# Side-chain changes in a minibinder for an electron transfer flavoprotein domain

The surface covered by the binder ran from a largely nonpolar helix, across the exposed edge of a β-strand, to a group of more polar loops. It belonged to an Actinomycetota protein containing an electron transfer flavoprotein alpha subunit C-terminal domain.

Target sequence: MKILSRSRDDSIDLLATSHRVVGIGRGVHPDEYSQLDALTTLLGAPIGATRKVTDAGWQPRGRQIGITGSSVTPRLFISIGAQGKLNHSVGFRGAGTVLAINSDPDATIFNYADIGIVGDWREVVPLLVEALRPHVESE

Starting binder, 68 residues: MKKKRKHKLKIPLGGDEPITVEAYLSEHIRLNNNHEFRKRAREVERRDGELSDEEYEALFKQWKEEQQ

Folding the sequences together gives this model.
């Protein structure tokens, strides 16, 4: 099957074939999703989500990453606002590099991350975007 | 008002060489690097199969003790 679909809602192939994925947990509310647009556009990275997010109806079921959803092995997985419980972490643990952003220093996500940033993602993400922009555009 | 510190982040964009970026972050923002542990955990899982949460956490604790 070709994986060139532009649909973001229902393509398991989109998450499974992307080189970079941004995963979100309940720490990102739907009213805040537009604050991630610069990051996802810069990286060409689709949004994946925890089960708690999809159970809340905040993202469609096809974006769920974890034991009852998709497993992804991108080169870069960025986790934002997720606790990283086992049911979720098995879905991304095979990624080449995991970068985690969470305000809770005790979040389990940090055990599965190569790089952890303990802080407010609303402060971190804009700075990350600007710092990465010249490097991504030169690839 | 909280103080800001300059932090250097080494971010692999999926290639072999991580880039170094510099950002001013609030002082309460902390960074950690567990890349070597993740390499060990992947090696164990390749050999023995996926670890439970408890097994993964036990491996992490063992690794942290070895670093001290």
């Amino acid at each position: 099957m070709k994986i060139l679909s532009r649909s973001r809602d229902d393509s398991i192939d989109l998450l499974a074939t992307s080189h970079r994925v941004v995963g979100i947990g309940r720490g990102v509310h739907p009213d805040e999703y537009s604050q991630l647009d610069a990051l996802t556009t810069l990286l060409g990275a689709p949004i994946g989500a925890t089960r708690k997010v999809t159970d809340a109806g905040w993202q469609p079921r096809g974006r769920q990453i974890g034991i009852t959803g998709s497993s992804v092995t991108p080169r870069l997985f960025i986790s934002i606002g997720a606790q990283g419980k086992l049911n979720h972490s098995v879905g991304f643990r095979g990624a080449g590099t995991v970068l985690a952003i969470n305000s809770d220093p005790d979040a389990t996500i940090f055990n599965y991350a190569d790089i952890g940033i303990v802080g407010d993602w609303r402060e971190v993400v804009p700075l990350l975007v600007e710092a990465l922009r010249p490097h991504v555009e030169s690839e | 008002m909280k103080k800001k510190r300059k932090h250097k982040l080494k971010i692999p964009l999926g290639g072999d060489e991580p880039i170094t970026v510099e950002a001013y972050l609030s002082e309460h923002i902390r960074l950690n690097n567990n890349h070597e542990f993740r390499k060990r955990a992947r090696e164990v899982e390749r050999r023995d199969g996926e670890l439970s949460d408890e097994e993964y956490e036990a491996l992490f604790k063992q690794w942290k003790e070895e670093q001290q």

All structures and binding outcomes here came from a predictive model, and none was measured. Each round changed the best binder so far, called the reference, and was compared with it. Changed residues are always the binder's, and the partners they touch are the target's.

## Round 1: glutamine in place of Asn32

Asn32, in the binder's third strand, paired its backbone with that of target Gly116. Glutamine was predicted to be neutral. It kept the pairing and added only light contact with the same glycine, so the starting design remained the reference.

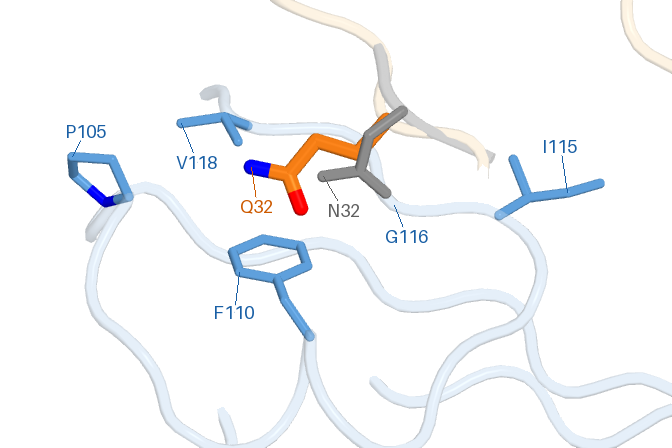
Glutamine (orange) in place of Asn32 (gray), with target residues in blue, including Pro105, Gly116 and Val118. Each close-up shows one of several predicted models, with close polar atoms joined by dashes; some don't hold up in repeat predictions, and the text doesn't count them.

## Round 2: aspartate in place of Gly14

The backbone of Gly14, in a loop, hydrogen-bonded to target Arg75. Aspartate came out level in the prediction. It formed a salt bridge with Arg20 but gave up the Arg75 bond, perhaps an even trade.

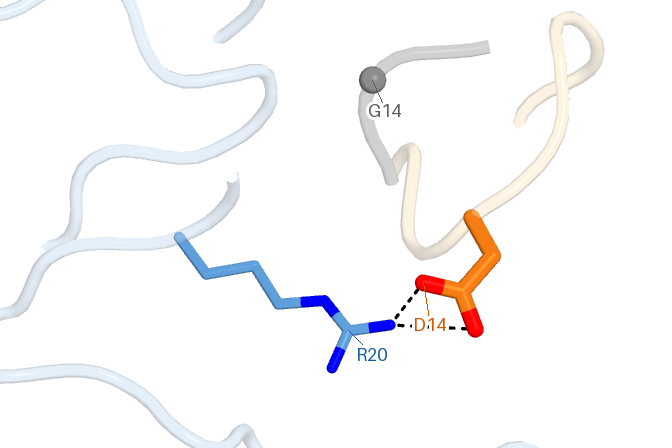
Aspartate in place of Gly14 near target Arg20, with the old binder overlaid on the new pose.

## Round 3: tyrosine in place of Glu45

Glu45, in the first helix, made a salt bridge with target Arg93. With tyrosine, the model found binding about as likely. The ring rested against Gly94, while binder Asp53 took up a bridge to Arg93 and may have compensated.

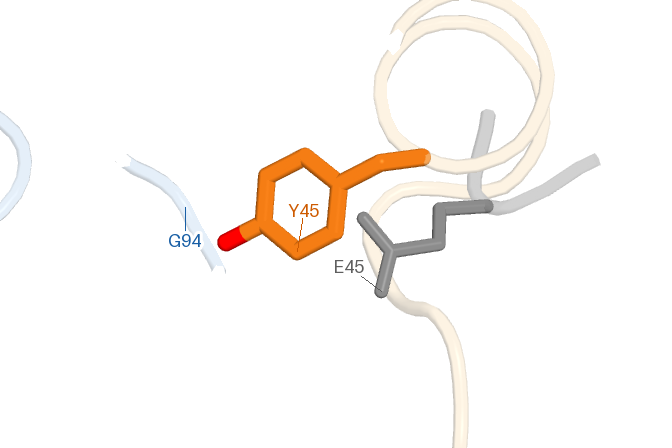
Tyrosine in place of Glu45 beside target Gly94, with the old binder overlaid on the new pose.

## Round 4: tyrosine in place of Arg38

From the first helix, Arg38 formed a salt bridge with target Asp114 and hydrogen-bonded to the backbones of Arg93, Ala95, Gly96 and Tyr112. Tyrosine was predicted to be deleterious, and the model could not place the binder reliably. A single uncharged hydroxyl probably could not replace a guanidinium group serving so many oxygens.

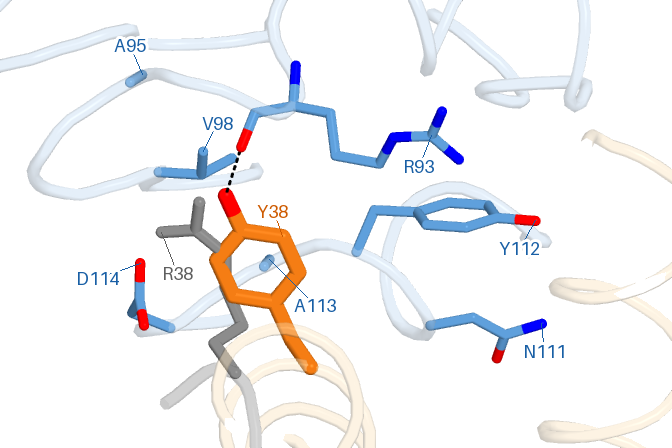
Tyrosine in place of Arg38, with target residues including Arg93, Ala95, Tyr112 and Asp114.

## Round 5: arginine in place of Asn32

Asn32 still offered only its backbone pairing with target Gly116. Arginine came out ahead in the prediction and entered the reference. It kept the pairing, hydrogen-bonded to the backbone of Pro105 and lay against Val118. Its length probably mattered, since glutamine had reached neither.

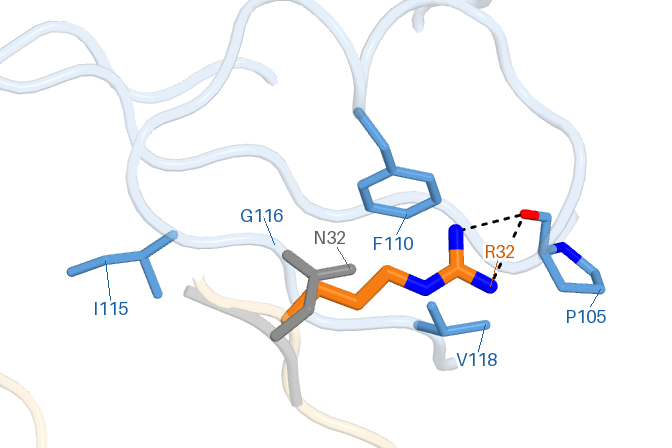
Arginine in place of Asn32, with target residues including Pro105, Gly116 and Val118.

## Round 6: tyrosine in place of Pro12, leucine in place of Asn34

Both residues sat in loops. Pro12 touched target Thr97, and Asn34 hydrogen-bonded to the backbones of Phe110 and Asp114. Together the changes were expected to enhance affinity greatly, and both were carried forward.

Tyr12 lay against Arg75 and Gly96, and its backbone bonded to Thr97, plausibly using the amide hydrogen that proline lacks. Leu34 kept the Asp114 backbone bond and nestled against Phe110 and Ala113, probably burying nonpolar surface. Neither change could be credited alone.

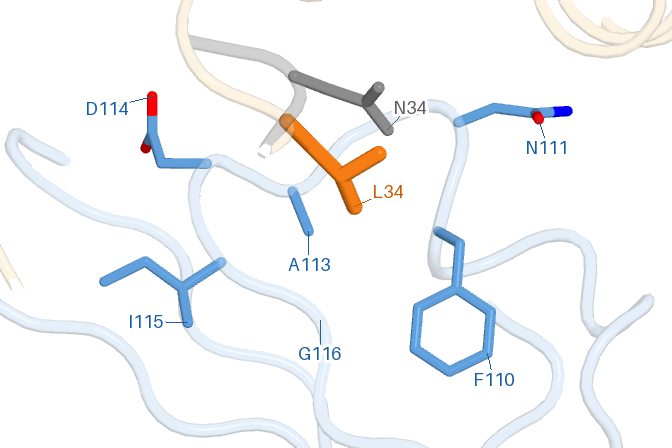
Leucine in place of Asn34, with target residues including Phe110, Ala113 and Asp114.

## Round 7: phenylalanine in place of Arg30

Arg30, in the third strand, paired backbone to backbone with target Val118. The phenylalanine variant was less likely to bind, by the model. The pairing survived and the ring added contact with Val118, so the contacts did not explain the decline.

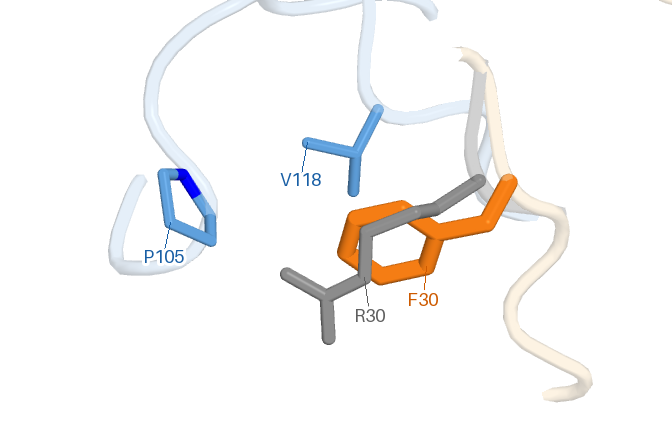
Phenylalanine in place of Arg30, near target Pro105 and Val118.

## Round 8: asparagine in place of Leu31

Leu31, on the same strand, leaned against target Ile115. Asparagine came out far behind in the prediction. It only grazed Gly116 and Ile117, suggesting that a polar amide was a poor substitute for leucine beside these aliphatic side chains.

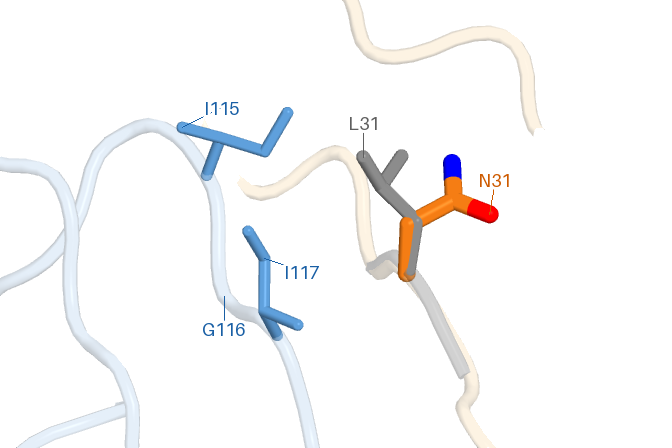
Asparagine in place of Leu31, beside target Ile115, Gly116 and Ile117.

## Round 9: tyrosine in place of Phe60

Phe60, in the second helix, touched target Asn111. Tyrosine left predicted affinity essentially unchanged. It held no consistent contact with the target, which suggested that the original contact contributed little.

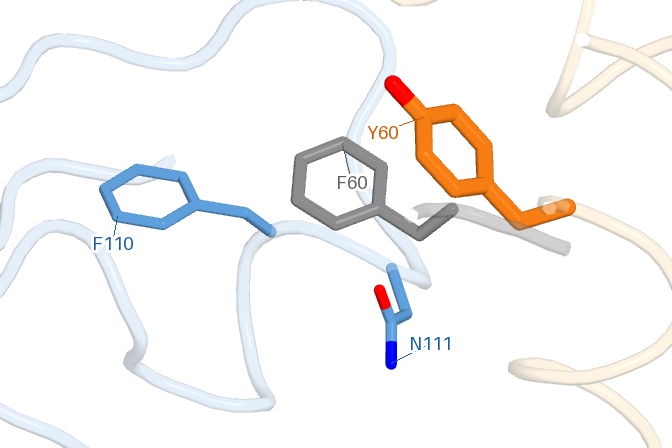
Tyrosine in place of Phe60, near target Phe110 and Asn111.

## Round 10: threonine in place of Leu34, aspartate in place of Glu45

Leu34 covered target Phe110, Ala113 and Asp114, while Glu45 by now only brushed Arg93. The pair was predicted to be strongly deleterious. Thr34 hydrogen-bonded to the Ala113 backbone but lost leucine's packing and its Asp114 bond, and Asp45 found no lasting partner. Position 34 was the likelier cause, as position 45 had tolerated tyrosine, but the effects were not separated.

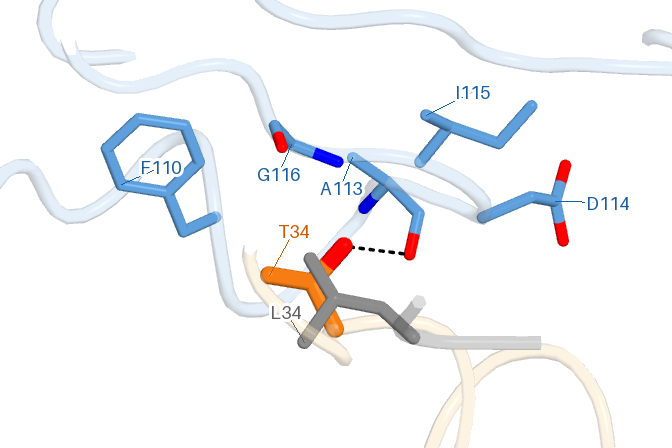
Threonine in place of Leu34, with target residues including Phe110, Ala113 and Asp114.

## Round 11: glutamine in place of Val21

Val21, in the second strand, sat against Ala131, Leu132 and His135 of the target helix. Glutamine was expected to reduce affinity sharply. It hydrogen-bonded to His135 but lost Leu132, and contacts shifted along the binder's first strand. A longer, polar side chain apparently fitted this nonpolar patch badly.

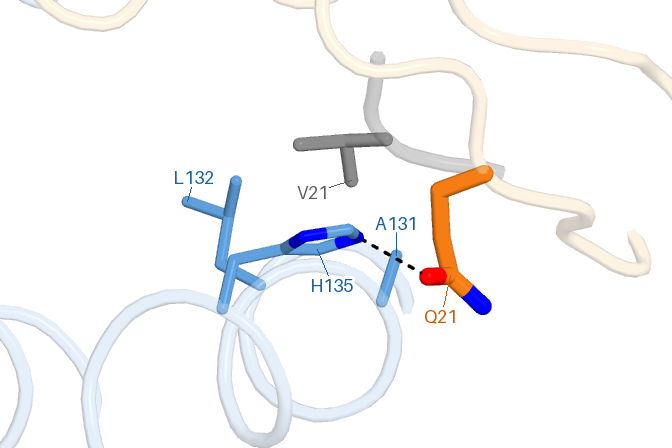
Glutamine in place of Val21, facing target Ala131, Leu132 and His135.

## Round 12: tyrosine in place of Arg32

Arg32 touched target Pro105, Gly116 and Val118. Tyrosine was predicted to be neutral, and arginine stayed. The new residue preserved the hydrogen bonds to Pro105 and Gly116 and also touched Phe110. Reach and hydrogen bonding therefore seemed more important here than positive charge.

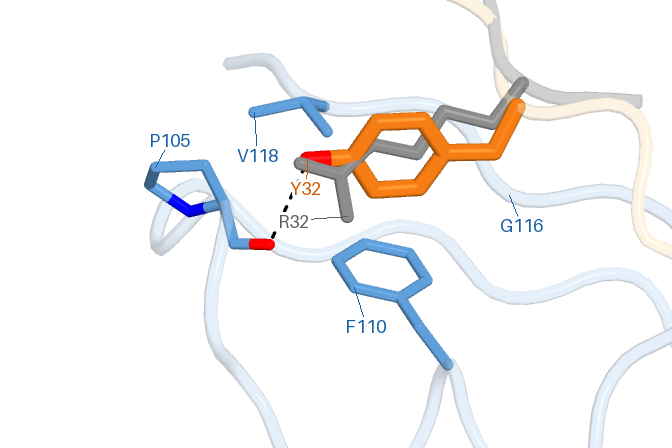
Tyrosine in place of Arg32, among target Pro105, Phe110, Gly116 and Val118.

## Round 13: leucine in place of Tyr56

Tyr56, in the second helix, rested on target Asn111 and Tyr112. With leucine the binder was more likely to bind, by the model, and this became the reference. Leu56 kept both partners, while binder Glu57 gained a hydrogen bond to Asn111 and binder Glu50 reached Leu86. The smaller side chain may have let the helix settle more favorably.

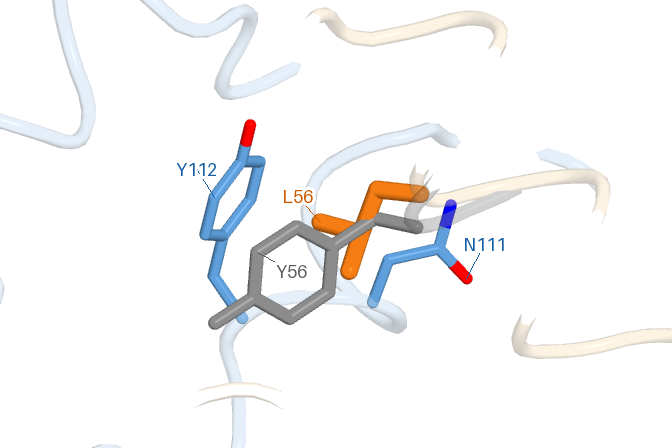
Leucine in place of Tyr56, against target Asn111 and Tyr112.

## Round 14: leucine in place of Ile11, alanine in place of Leu25

Ile11, in the first strand, touched target Thr97, and Leu25, in the second, touched Leu127. The variant fell far behind in the prediction. Leu11 met Leu132 instead, Ala25 scarcely reached the helix, and binder Tyr12 lost its contacts with Arg75, Gly96 and Thr97. A displaced loop, lost nonpolar packing or both could have been responsible.

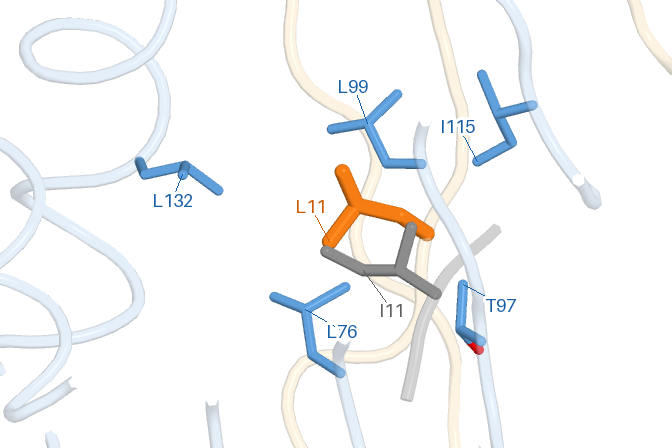
Leucine in place of Ile11, with target residues including Thr97, Ile115 and Leu132.

## Round 15: glutamate in place of Leu13, alanine in place of Ser26

Leu13, in a loop, lay against target Arg20, His135 and Val136, with a backbone bond to Arg20. Ser26, in the second strand, only skimmed Leu127. The variant was much less likely to bind, by the model, which found no dependable placement for it. Forcing a charge into leucine's largely nonpolar site was a plausible cause, though the alanine's share was unknown.

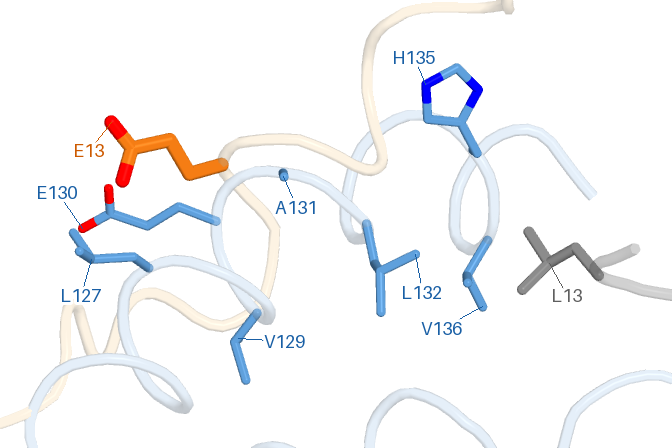
Glutamate in place of Leu13, with the variant overlaid on the earlier pose near target Leu132, His135 and Val136.

## Round 16: tyrosine in place of Arg32, asparagine in place of Phe60

Arg32 spanned target Pro105, Gly116 and Val118, and Phe60 touched Asn111. The combination came out even in the prediction and was not kept. Tyr32 repeated its earlier contacts, and Asn60 hydrogen-bonded to Asn111. Position 60 apparently did not require an aromatic ring.

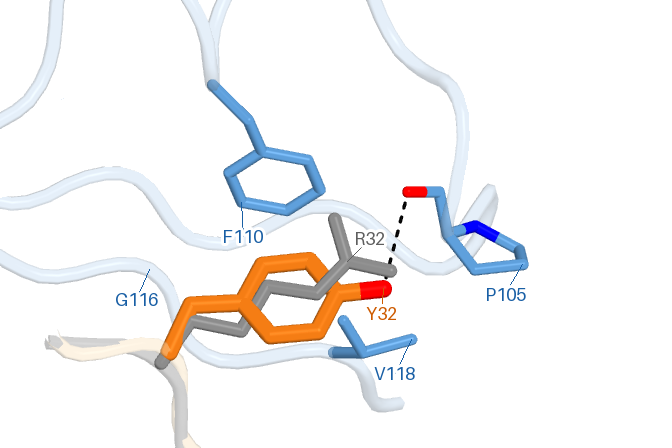
Tyrosine in place of Arg32, with target Pro105, Phe110, Gly116 and Val118.

## Round 17: threonine in place of Phe37

Phe37, in the first helix, rested against target Asn111. Threonine was expected to reduce affinity. It had no regular contact with the target, and binder Asp53, Leu56 and Glu57 lost contacts with Asn111 or Tyr112. The ring may have helped hold the second helix in position.

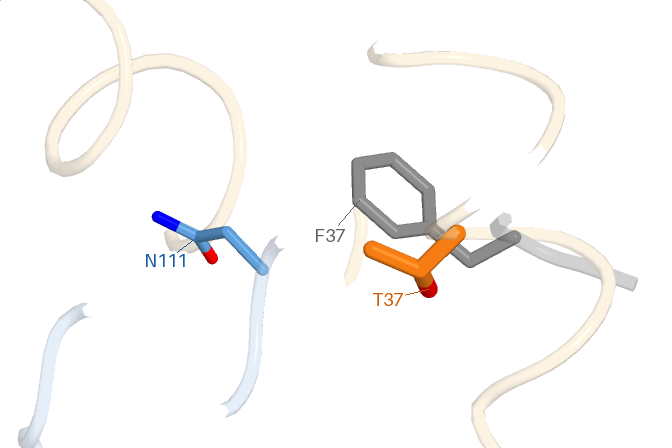
Threonine in place of Phe37, near target Asn111.

## Round 18: glycine in place of Val21

Val21 occupied the patch formed by target Ala131, Leu132 and His135. Glycine was predicted to be highly deleterious. The contacts with the patch disappeared, and glycine may also have loosened the strand. Together with the glutamine result, this pointed to a need for a compact nonpolar side chain.

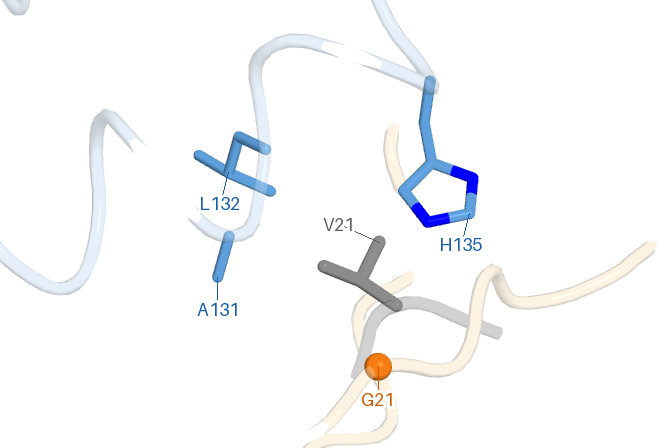
Glycine in place of Val21, opposite target Ala131, Leu132 and His135.

## Round 19: phenylalanine in place of Leu13

Leu13 touched target Arg20, His135 and Val136. Phenylalanine made no clear difference to predicted binding, and leucine was retained. The ring kept those partners and also reached Leu43, Leu76, Leu132 and Glu139. The site evidently had room, but additional contacts did not bring a predicted gain.

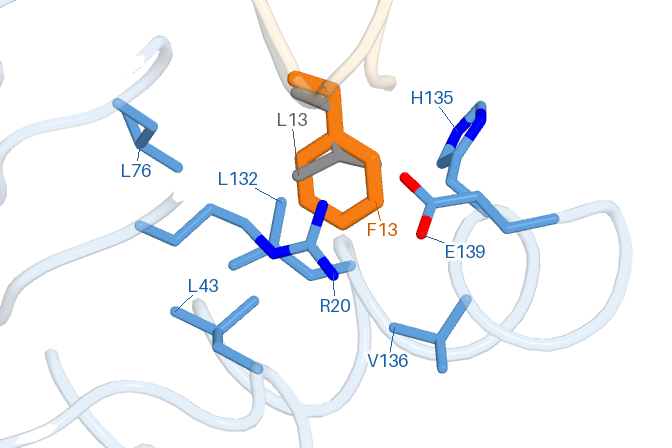
Phenylalanine in place of Leu13, with target residues including Arg20, Leu43, Leu76, His135 and Val136.

## The best design

The best design was the reference set in round 13, carrying Tyr12, Arg32, Leu34 and Leu56. It came out far ahead of the starting binder in the prediction, with a confidently modelled interface.

Final sequence: MKKKRKHKLKIYLGGDEPITVEAYLSEHIRLRNLHEFRKRAREVERRDGELSDEELEALFKQWKEEQQ

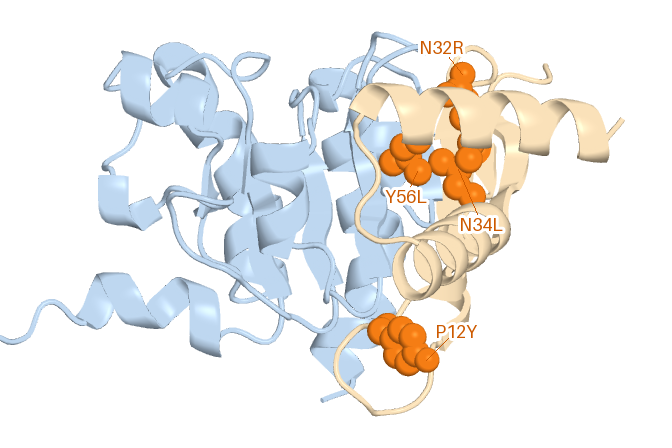
The final complex, with the target pale blue, the binder pale orange and the side chains that differ from the start as orange spheres.

## What this target wants from a binder

The predictions favored a binder strand paired with target Gly116 and Val118. Along it, they preferred leucine at binder position 31, against target Ile115, and a long hydrogen-bond donor at 32, either arginine or tyrosine, reaching the Pro105 backbone. Arginine was preferred to phenylalanine at 30, for unclear reasons.

Against the target helix, they favored compact, nonpolar Val21 and either leucine or phenylalanine at 13. Among the target loops, they favored Arg38 for Asp114 and the surrounding backbone oxygens, with Phe37 and Leu56 beside Asn111. Binder Tyr12 and Leu34 were supported as a pair, while positions 14, 45 and 60 tolerated the single changes tried.

The predictions argued against replacing Arg38 with tyrosine, putting polar or much smaller residues at 21, 31 or 37, and, on evidence from paired changes only, disturbing Ile11, Leu25 or Leu34 or placing a negative charge at 13. A new hydrogen bond did not make up for lost nonpolar packing at position 21 in the model.